Interviewer: How does a binder grip a surface that mixes greasy side chains with lysines and exposed backbone?

Designer: It has to cover the hydrocarbon without leaving buried polar groups unpaired. That is the problem on molybdopterin-guanine dinucleotide biosynthesis protein B from Pontibacillus. Plausible as they may seem, all structures and binding effects here are predictions, not measurements.

Interviewer: The target sequence is MREYPFVILQVVGYKNSGKTSVITSLIKALQKEGLKVGTLKHHGHGGEPDKLDHGTDSSRHFDAGAVVSGVEGEGVFQWNVREKSWSLDELLNLYQPLGLDVVLVEGYKSEPYPKWVLLRDDRDVKLLKEVKNIYGIVTSGTISHDSVPCVPREEEETYIRIIKNQIKGELDGK

The starting nanobody, numbered sequentially like the target, is QVQLVESGGGLVQVGGSLRLSCVVSGSVSSLNTMGWYRQAPGKRREMVADINVFGITNYAGSVKGRFTISRDNAKKTSYLQMNNVKPEDTGVYYCRLIGWGEYWGQGTQVTVSS

This is the structural model for those sequences.
Amino acid sequence: MREYPFVILQVVGYKNSGKTSVITSLIKALQKEGLKVGTLKHHGHGGEPDKLDHGTDSSRHFDAGAVVSGVEGEGVFQWNVREKSWSLDELLNLYQPLGLDVVLVEGYKSEPYPKWVLLRDDRDVKLLKEVKNIYGIVTSGTISHDSVPCVPREEEETYIRIIKNQIKGELDGK
Amino acid sequence: QVQLVESGGGLVQVGGSLRLSCVVSGSVSSLNTMGWYRQAPGKRREMVADINVFGITNYAGSVKGRFTISRDNAKKTSYLQMNNVKPEDTGVYYCRLIGWGEYWGQGTQVTVSS
Repeated sequence: MREYPFVILQVVGYKNSGKTSVITSLIKALQKEGLKVGTLKHHGHGGEPDKLDHGTDSSRHFDAGAVVSGVEGEGVFQWNVREKSWSLDELLNLYQPLGLDVVLVEGYKSEPYPKWVLLRDDRDVKLLKEVKNIYGIVTSGTISHDSVPCVPREEEETYIRIIKNQIKGELDGK
Repeated sequence: QVQLVESGGGLVQVGGSLRLSCVVSGSVSSLNTMGWYRQAPGKRREMVADINVFGITNYAGSVKGRFTISRDNAKKTSYLQMNNVKPEDTGVYYCRLIGWGEYWGQGTQVTVSS
């Protein structure tokens, strides 16, 4: 597990468990604290992700075989980078010069970083066998633990606050 | 800060048993996955076993069925029970803890003799 100048938190769960909604709410809560937030998502549906710059000159450069293509306008930078494969650590290393406080990672469930696990209900509990480093659970089911927060899905304010406080606590310890 | 202290290493005969312990000390409130790694001379450090906060375990294939990892959350301690040891189990055994950071113990020597 590598050290980075930012706090890393993963949000993991099966399809339709609410990962994007939780990350969106966390971004808002962390930005209210003045924190610079990055995000990274594993594309789990196979194939290349949709290009944000589709139909542009830079997209045409990439489709023609450029290993890297980029476009900047008004302080927004978009790029495509091709490798045989990308590890999570290689991608996080690309984030290091950006002055981020926190990187929220959607998915990458086999990775060892601190994570919250989203369970749709008790049928998803097998995910707990697939992941390490669990700091909390959001669920509609009955799972509980003496030291790991287990928060109902409808109590968004509660689990967002707990996650934010965990992240801030780690930032303050740095 | 955070310290991991291994104990229980030493000399053990082939086919014998040994129990390693790792105590976590310091102001760490959010430590989650505990594990054991080992390193033989001239070899890379390799995973032996780990255990998450729910008690769910993973083992290297070479030790599965012979070694058992467990934890006591109240004592911030992990245990590695090593049974039916083989010469290949000789090495320095390191306690690992992952949480917001990654922490290693100083290691404890295990030597399997015939």

Swaps are all on the nanobody, and each mutant is compared with the best design so far, the incumbent. What does I56->S do in CDR2?

Designer: The calculation is about indifferent, so the start remains the incumbent. Isoleucine lies against target L128 and K129. Serine loses L128 but hydrogen-bonds to the K129 backbone, perhaps an even trade.

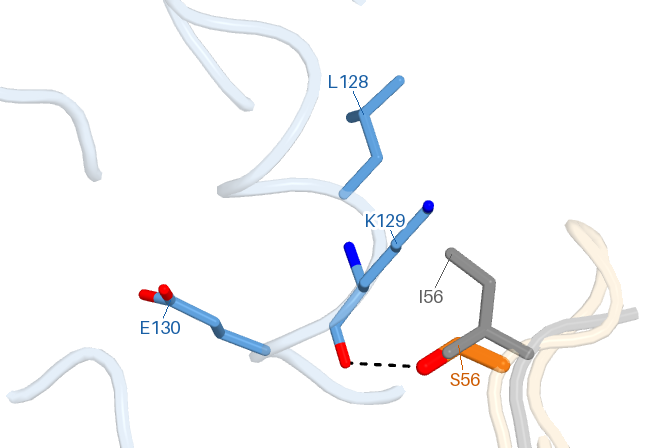
I56->S beside target L128, K129 and E130, with the old side chain gray, the new one orange and the target blue. Only one of the repeated predictions is pictured each time, with dashes for its possible hydrogen bonds; the discussion ignores those that don't recur across predictions.

Interviewer: And G99->I + E102->L, in CDR3?

Designer: That is expected to hurt badly. Glycine's backbone bonds to target N133, and glutamate rests against target M1. The mutant cannot be placed reliably, so there are no new contacts to explain why.

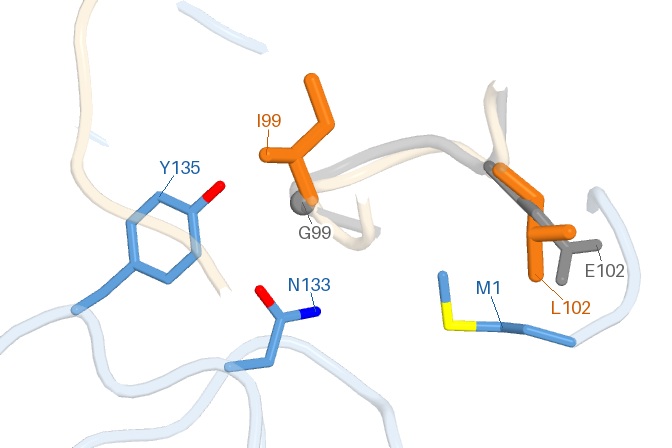
G99->I + E102->L with target M1, N133 and Y135.

Interviewer: What about D50->Y + I56->Q, in CDR2?

Designer: It underperforms heavily in silico, with no dependable binding position. Tyrosine cannot reproduce aspartate's salt bridge to target K132, and glutamine puts a polar group by target L128. Either could contribute.

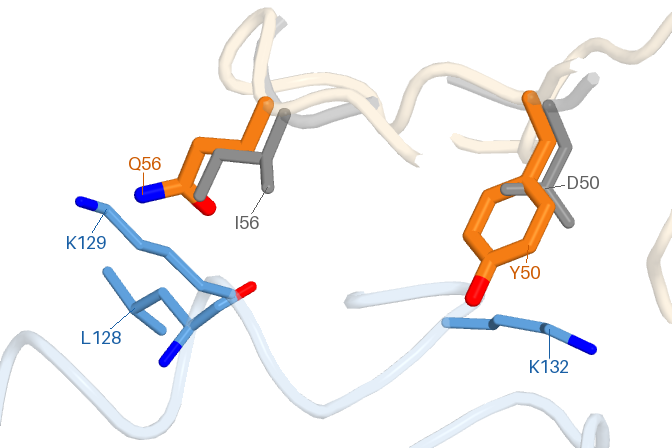
D50->Y + I56->Q with target L128, K129 and K132.

Interviewer: How does N58->Y + E102->Y fare?

Designer: The calculation strongly disfavors it and settles on no pose. In the incumbent, CDR2's N58 has no consistent partner, while E102 meets target M1. Glutamate is lost again, but again alongside another swap.

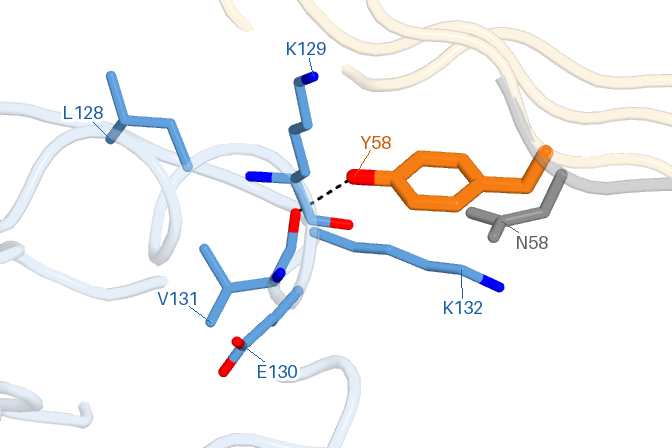
N58->Y near target residues L128 through K132.

Interviewer: Suppose we take D50->E + W100->M?

Designer: Expect it to hurt greatly; the placement becomes uncertain. Glutamate keeps the charge facing target K132 but is longer. Methionine lacks the broad ring that CDR3's tryptophan spreads across target V7, P114, Y135, Q166 and E170. Their effects cannot be separated.

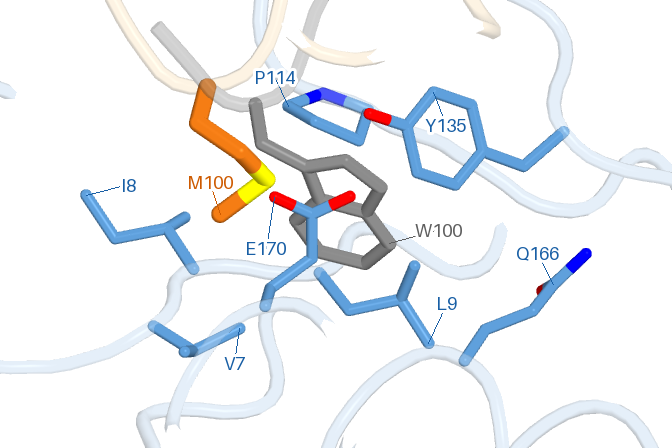
W100->M among target V7, P114, Y135, Q166 and E170.

Interviewer: What of E102->V alone?

Designer: It is sharply disfavored by the calculation, with no trustworthy pose. Contact with target M1 hardly explains so much. Still, leucine, tyrosine and valine all remove the charge, so I infer that the carboxylate matters. Its loss might account for those earlier pairs too.

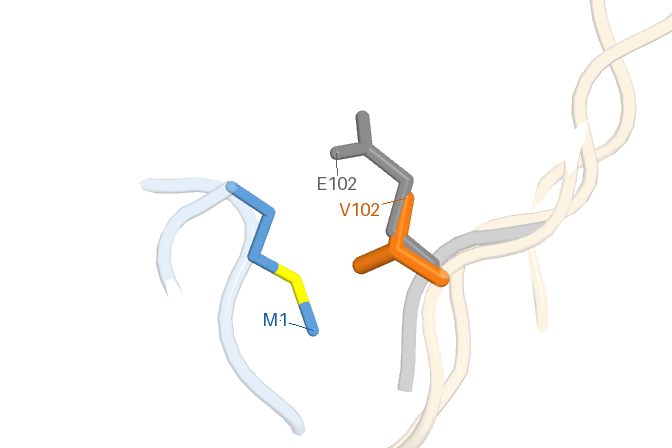
E102->V beside target M1, laid onto the earlier design's pose.

Interviewer: And T33->K + I98->P?

Designer: This mutant falls far short in silico and has no reliable placement. CDR1's threonine touches target K132 and bonds to the N133 backbone; CDR3's isoleucine meets target M1, P112 and N133. Lysine might repel K132, and proline might distort the loop.

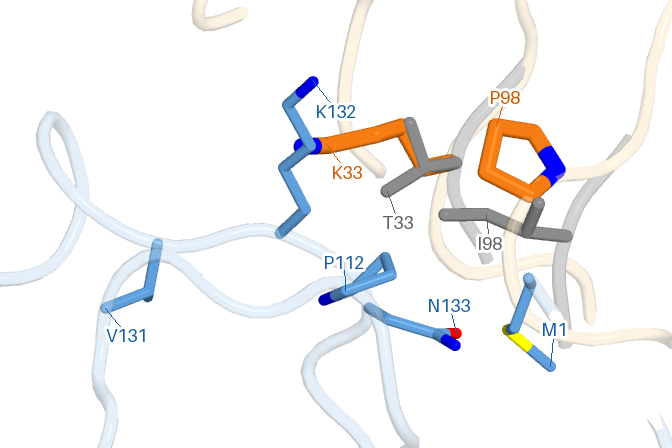
T33->K + I98->P near target M1, P112, K132 and N133, laid onto the earlier design's pose.

Interviewer: How about G99->H + W100->L?

Designer: The pair is expected to hurt considerably, and its orientation is unresolved. Histidine adds a ring where glycine bonds to target N133, while leucine offers much less surface than tryptophan. Crowding or lost coverage could be responsible.

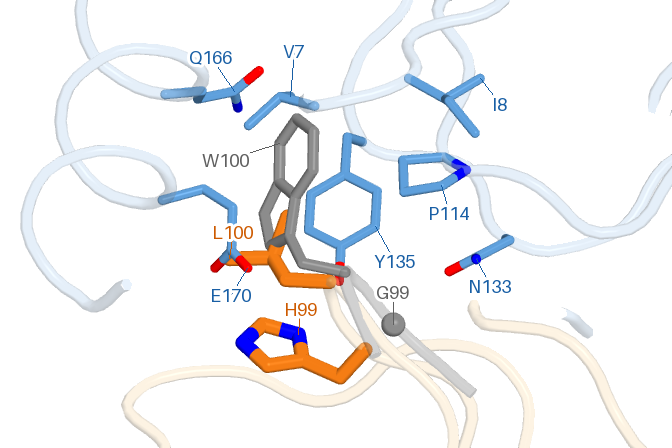
G99->H + W100->L near target V7, P114, N133 and Y135, laid onto the earlier design's pose.

Interviewer: What happens with N32->L + F54->M?

Designer: It underperforms by a wide margin in silico, without a credible pose. CDR1's asparagine only grazes target N133 and Y135. CDR2's phenylalanine covers target L128, I134, I137, I143, H145 and V148. Methionine might fit that patch poorly, or the lost amide might matter.

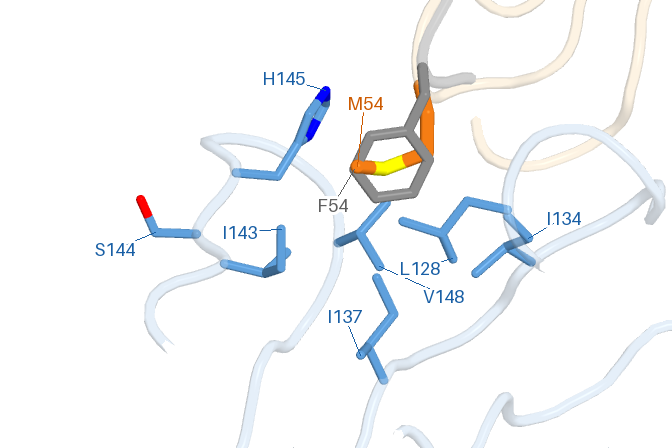
F54->M among target L128, I134, I137, I143, H145 and V148.

Interviewer: And G99->T by itself?

Designer: The calculation favors it, and it becomes the incumbent. Threonine keeps the backbone bond to target N133 and adds a hydrogen bond to target Y135. Nanobody S29, L31 and W100 also gain bonds to that tyrosine. A small hydroxyl side chain seems to help organize this polar spot.

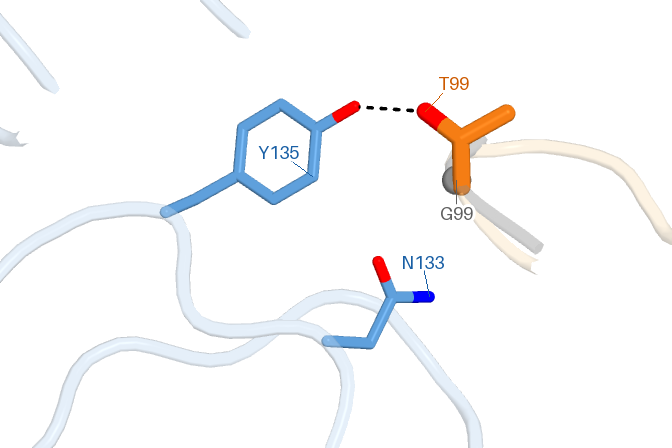
G99->T beside target N133 and Y135.

Interviewer: On that background, F54->L + I98->L?

Designer: This outperforms the incumbent in silico, and both swaps carry forward. L54 leaves much of the ring's greasy patch, but touches target L128 and bonds through its backbone to H145. L98 keeps target P112, K132 and N133 while losing M1. In CDR1, S30 bonds to target Y135 in place of S29 and L31, and N32 bonds to the target's N133 backbone. The gain may come from reseating the loops, though neither swap is isolated.

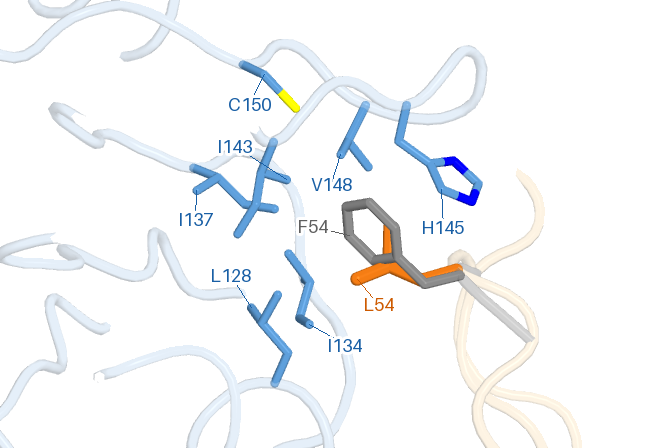
F54->L with target L128, I134, I137, I143, H145 and V148.

Interviewer: What does L98->W + W100->F do?

Designer: It is heavily disfavored by the calculation. W98 loses target P112. F100 keeps the backbone bond to target Y135 but no longer reaches target L9 or I167. Nanobody N58 also loses a bond to the target's K129 backbone. Every smaller replacement for W100 fares poorly, suggesting its size matters, although each comes with another swap.

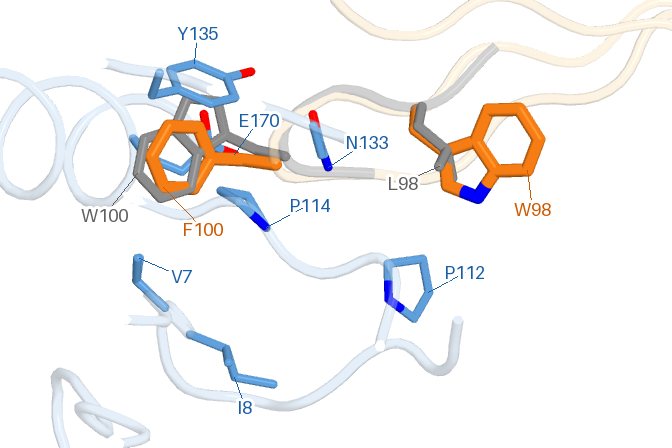
L98->W + W100->F with target V7, P112, P114, N133 and Y135.

Interviewer: And I56->F + T57->A, in CDR2?

Designer: They are expected to help, giving a new incumbent. Phenylalanine meets target L128 and K129 as isoleucine does, perhaps covering their hydrocarbon better. Neither residue at 57 makes lasting contact. Nanobody N52 gains a bond to the target's V131 backbone, and L98 trades target N133 for M1. The credit belongs to the pair.

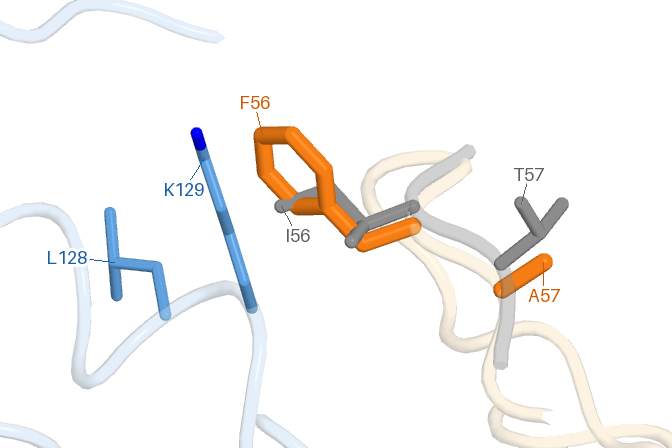
I56->F + T57->A beside target L128 and K129.

Interviewer: What about D50->L + L54->F?

Designer: In silico, it underperforms severely. Leucine still touches target K132, but the salt bridge is gone. The restored phenylalanine reaches target I137, I143 and V148, losing L128 and its backbone bond to H145. Since earlier incumbents accommodate that ring, I suspect the unpaired lysine more.

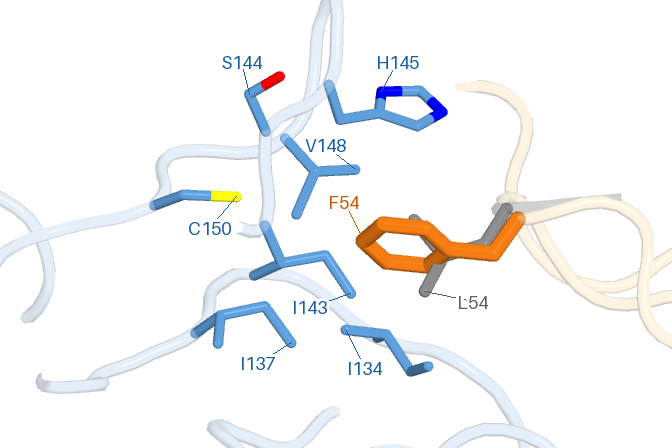
L54->F among target I134, I137, I143, H145 and V148.

Interviewer: How does N32->M + N52->L compare?

Designer: The calculation disfavors it strongly. N32 bonds to the backbone of target N133 and I134, and CDR2's N52 to that of target L128 and V131. Methionine stays against target N133 and Y135, and leucine meets target K129 and K132, but those bonds vanish. Mere contact probably cannot replace pairing with the exposed backbone.

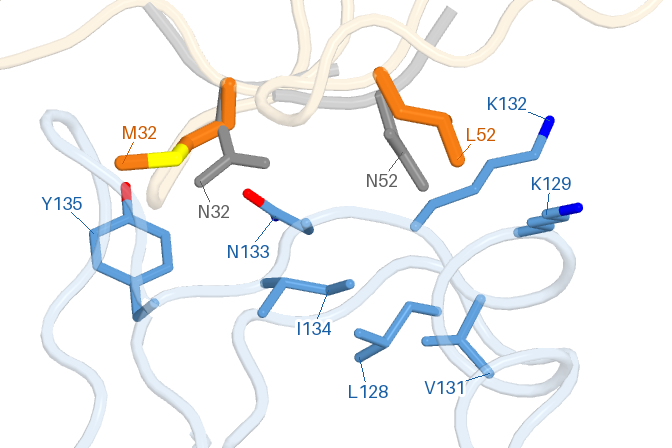
N32->M + N52->L along target L128, K129 and V131 through Y135.

Interviewer: And S30->E + D50->R?

Designer: That is expected to hurt a great deal, leaving the pose undetermined. CDR1's serine only brushes target Y135 in the incumbent. Arginine puts a positive charge where aspartate pairs with target K132, so repulsion is plausible, though the glutamate may contribute.

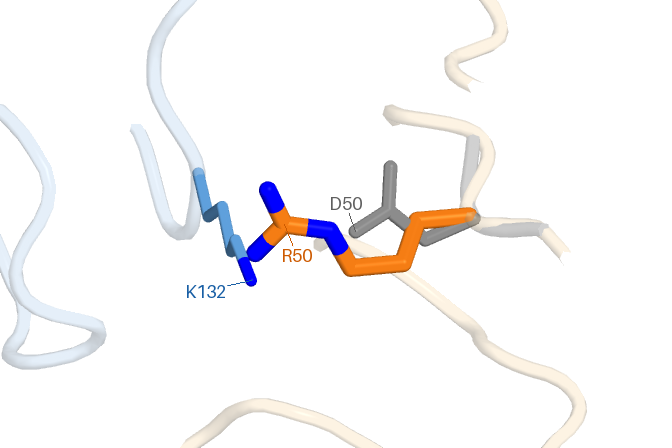
D50->R beside target K132, laid onto the earlier design's pose.

Interviewer: Which design comes out best overall?

Designer: The one carrying F54->L + I56->F + T57->A + I98->L + G99->T. It far outperforms the start in silico, with a confidently modelled interface.

Its sequence is QVQLVESGGGLVQVGGSLRLSCVVSGSVSSLNTMGWYRQAPGKRREMVADINVLGFANYAGSVKGRFTISRDNAKKTSYLQMNNVKPEDTGVYYCRLLTWGEYWGQGTQVTVSS

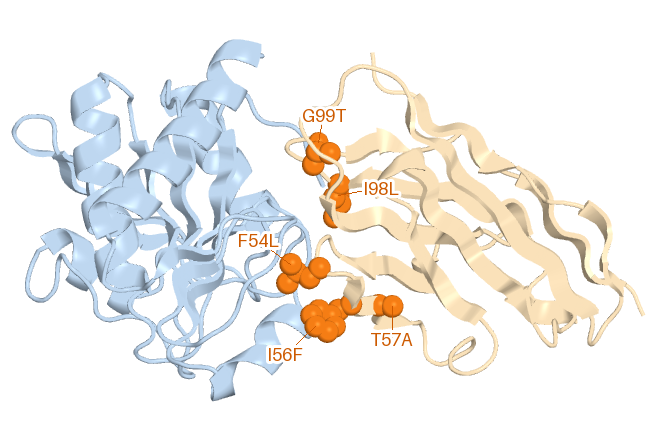
The final complex, target pale blue and binder pale orange, with side chains that differ from the start as orange spheres.

Interviewer: So what does this target want from a binder?

Designer: The predictions favor polar partners along its loop around K132. On the nanobody, that means aspartate at 50 for the lysine, and N32, T33 and N52 for the exposed backbone. Threonine is favored at 99, although only its backbone bond to target N133 persists in the final model.

Around these, they favor fitted hydrophobic side chains: tryptophan at 100 over target V7, L9, P114 and Y135, leucine at 54 by target L128 and H145, phenylalanine at 56 against target L128 and K129, and leucine at 98 by target P112. Glutamate belongs at 102, near target M1.

They argue against replacing D50, shrinking W100, exchanging the backbone-binding asparagines for greasy residues, or removing the charge at 102. Only the last warning rests on an isolated swap; the others are inferred from pairs.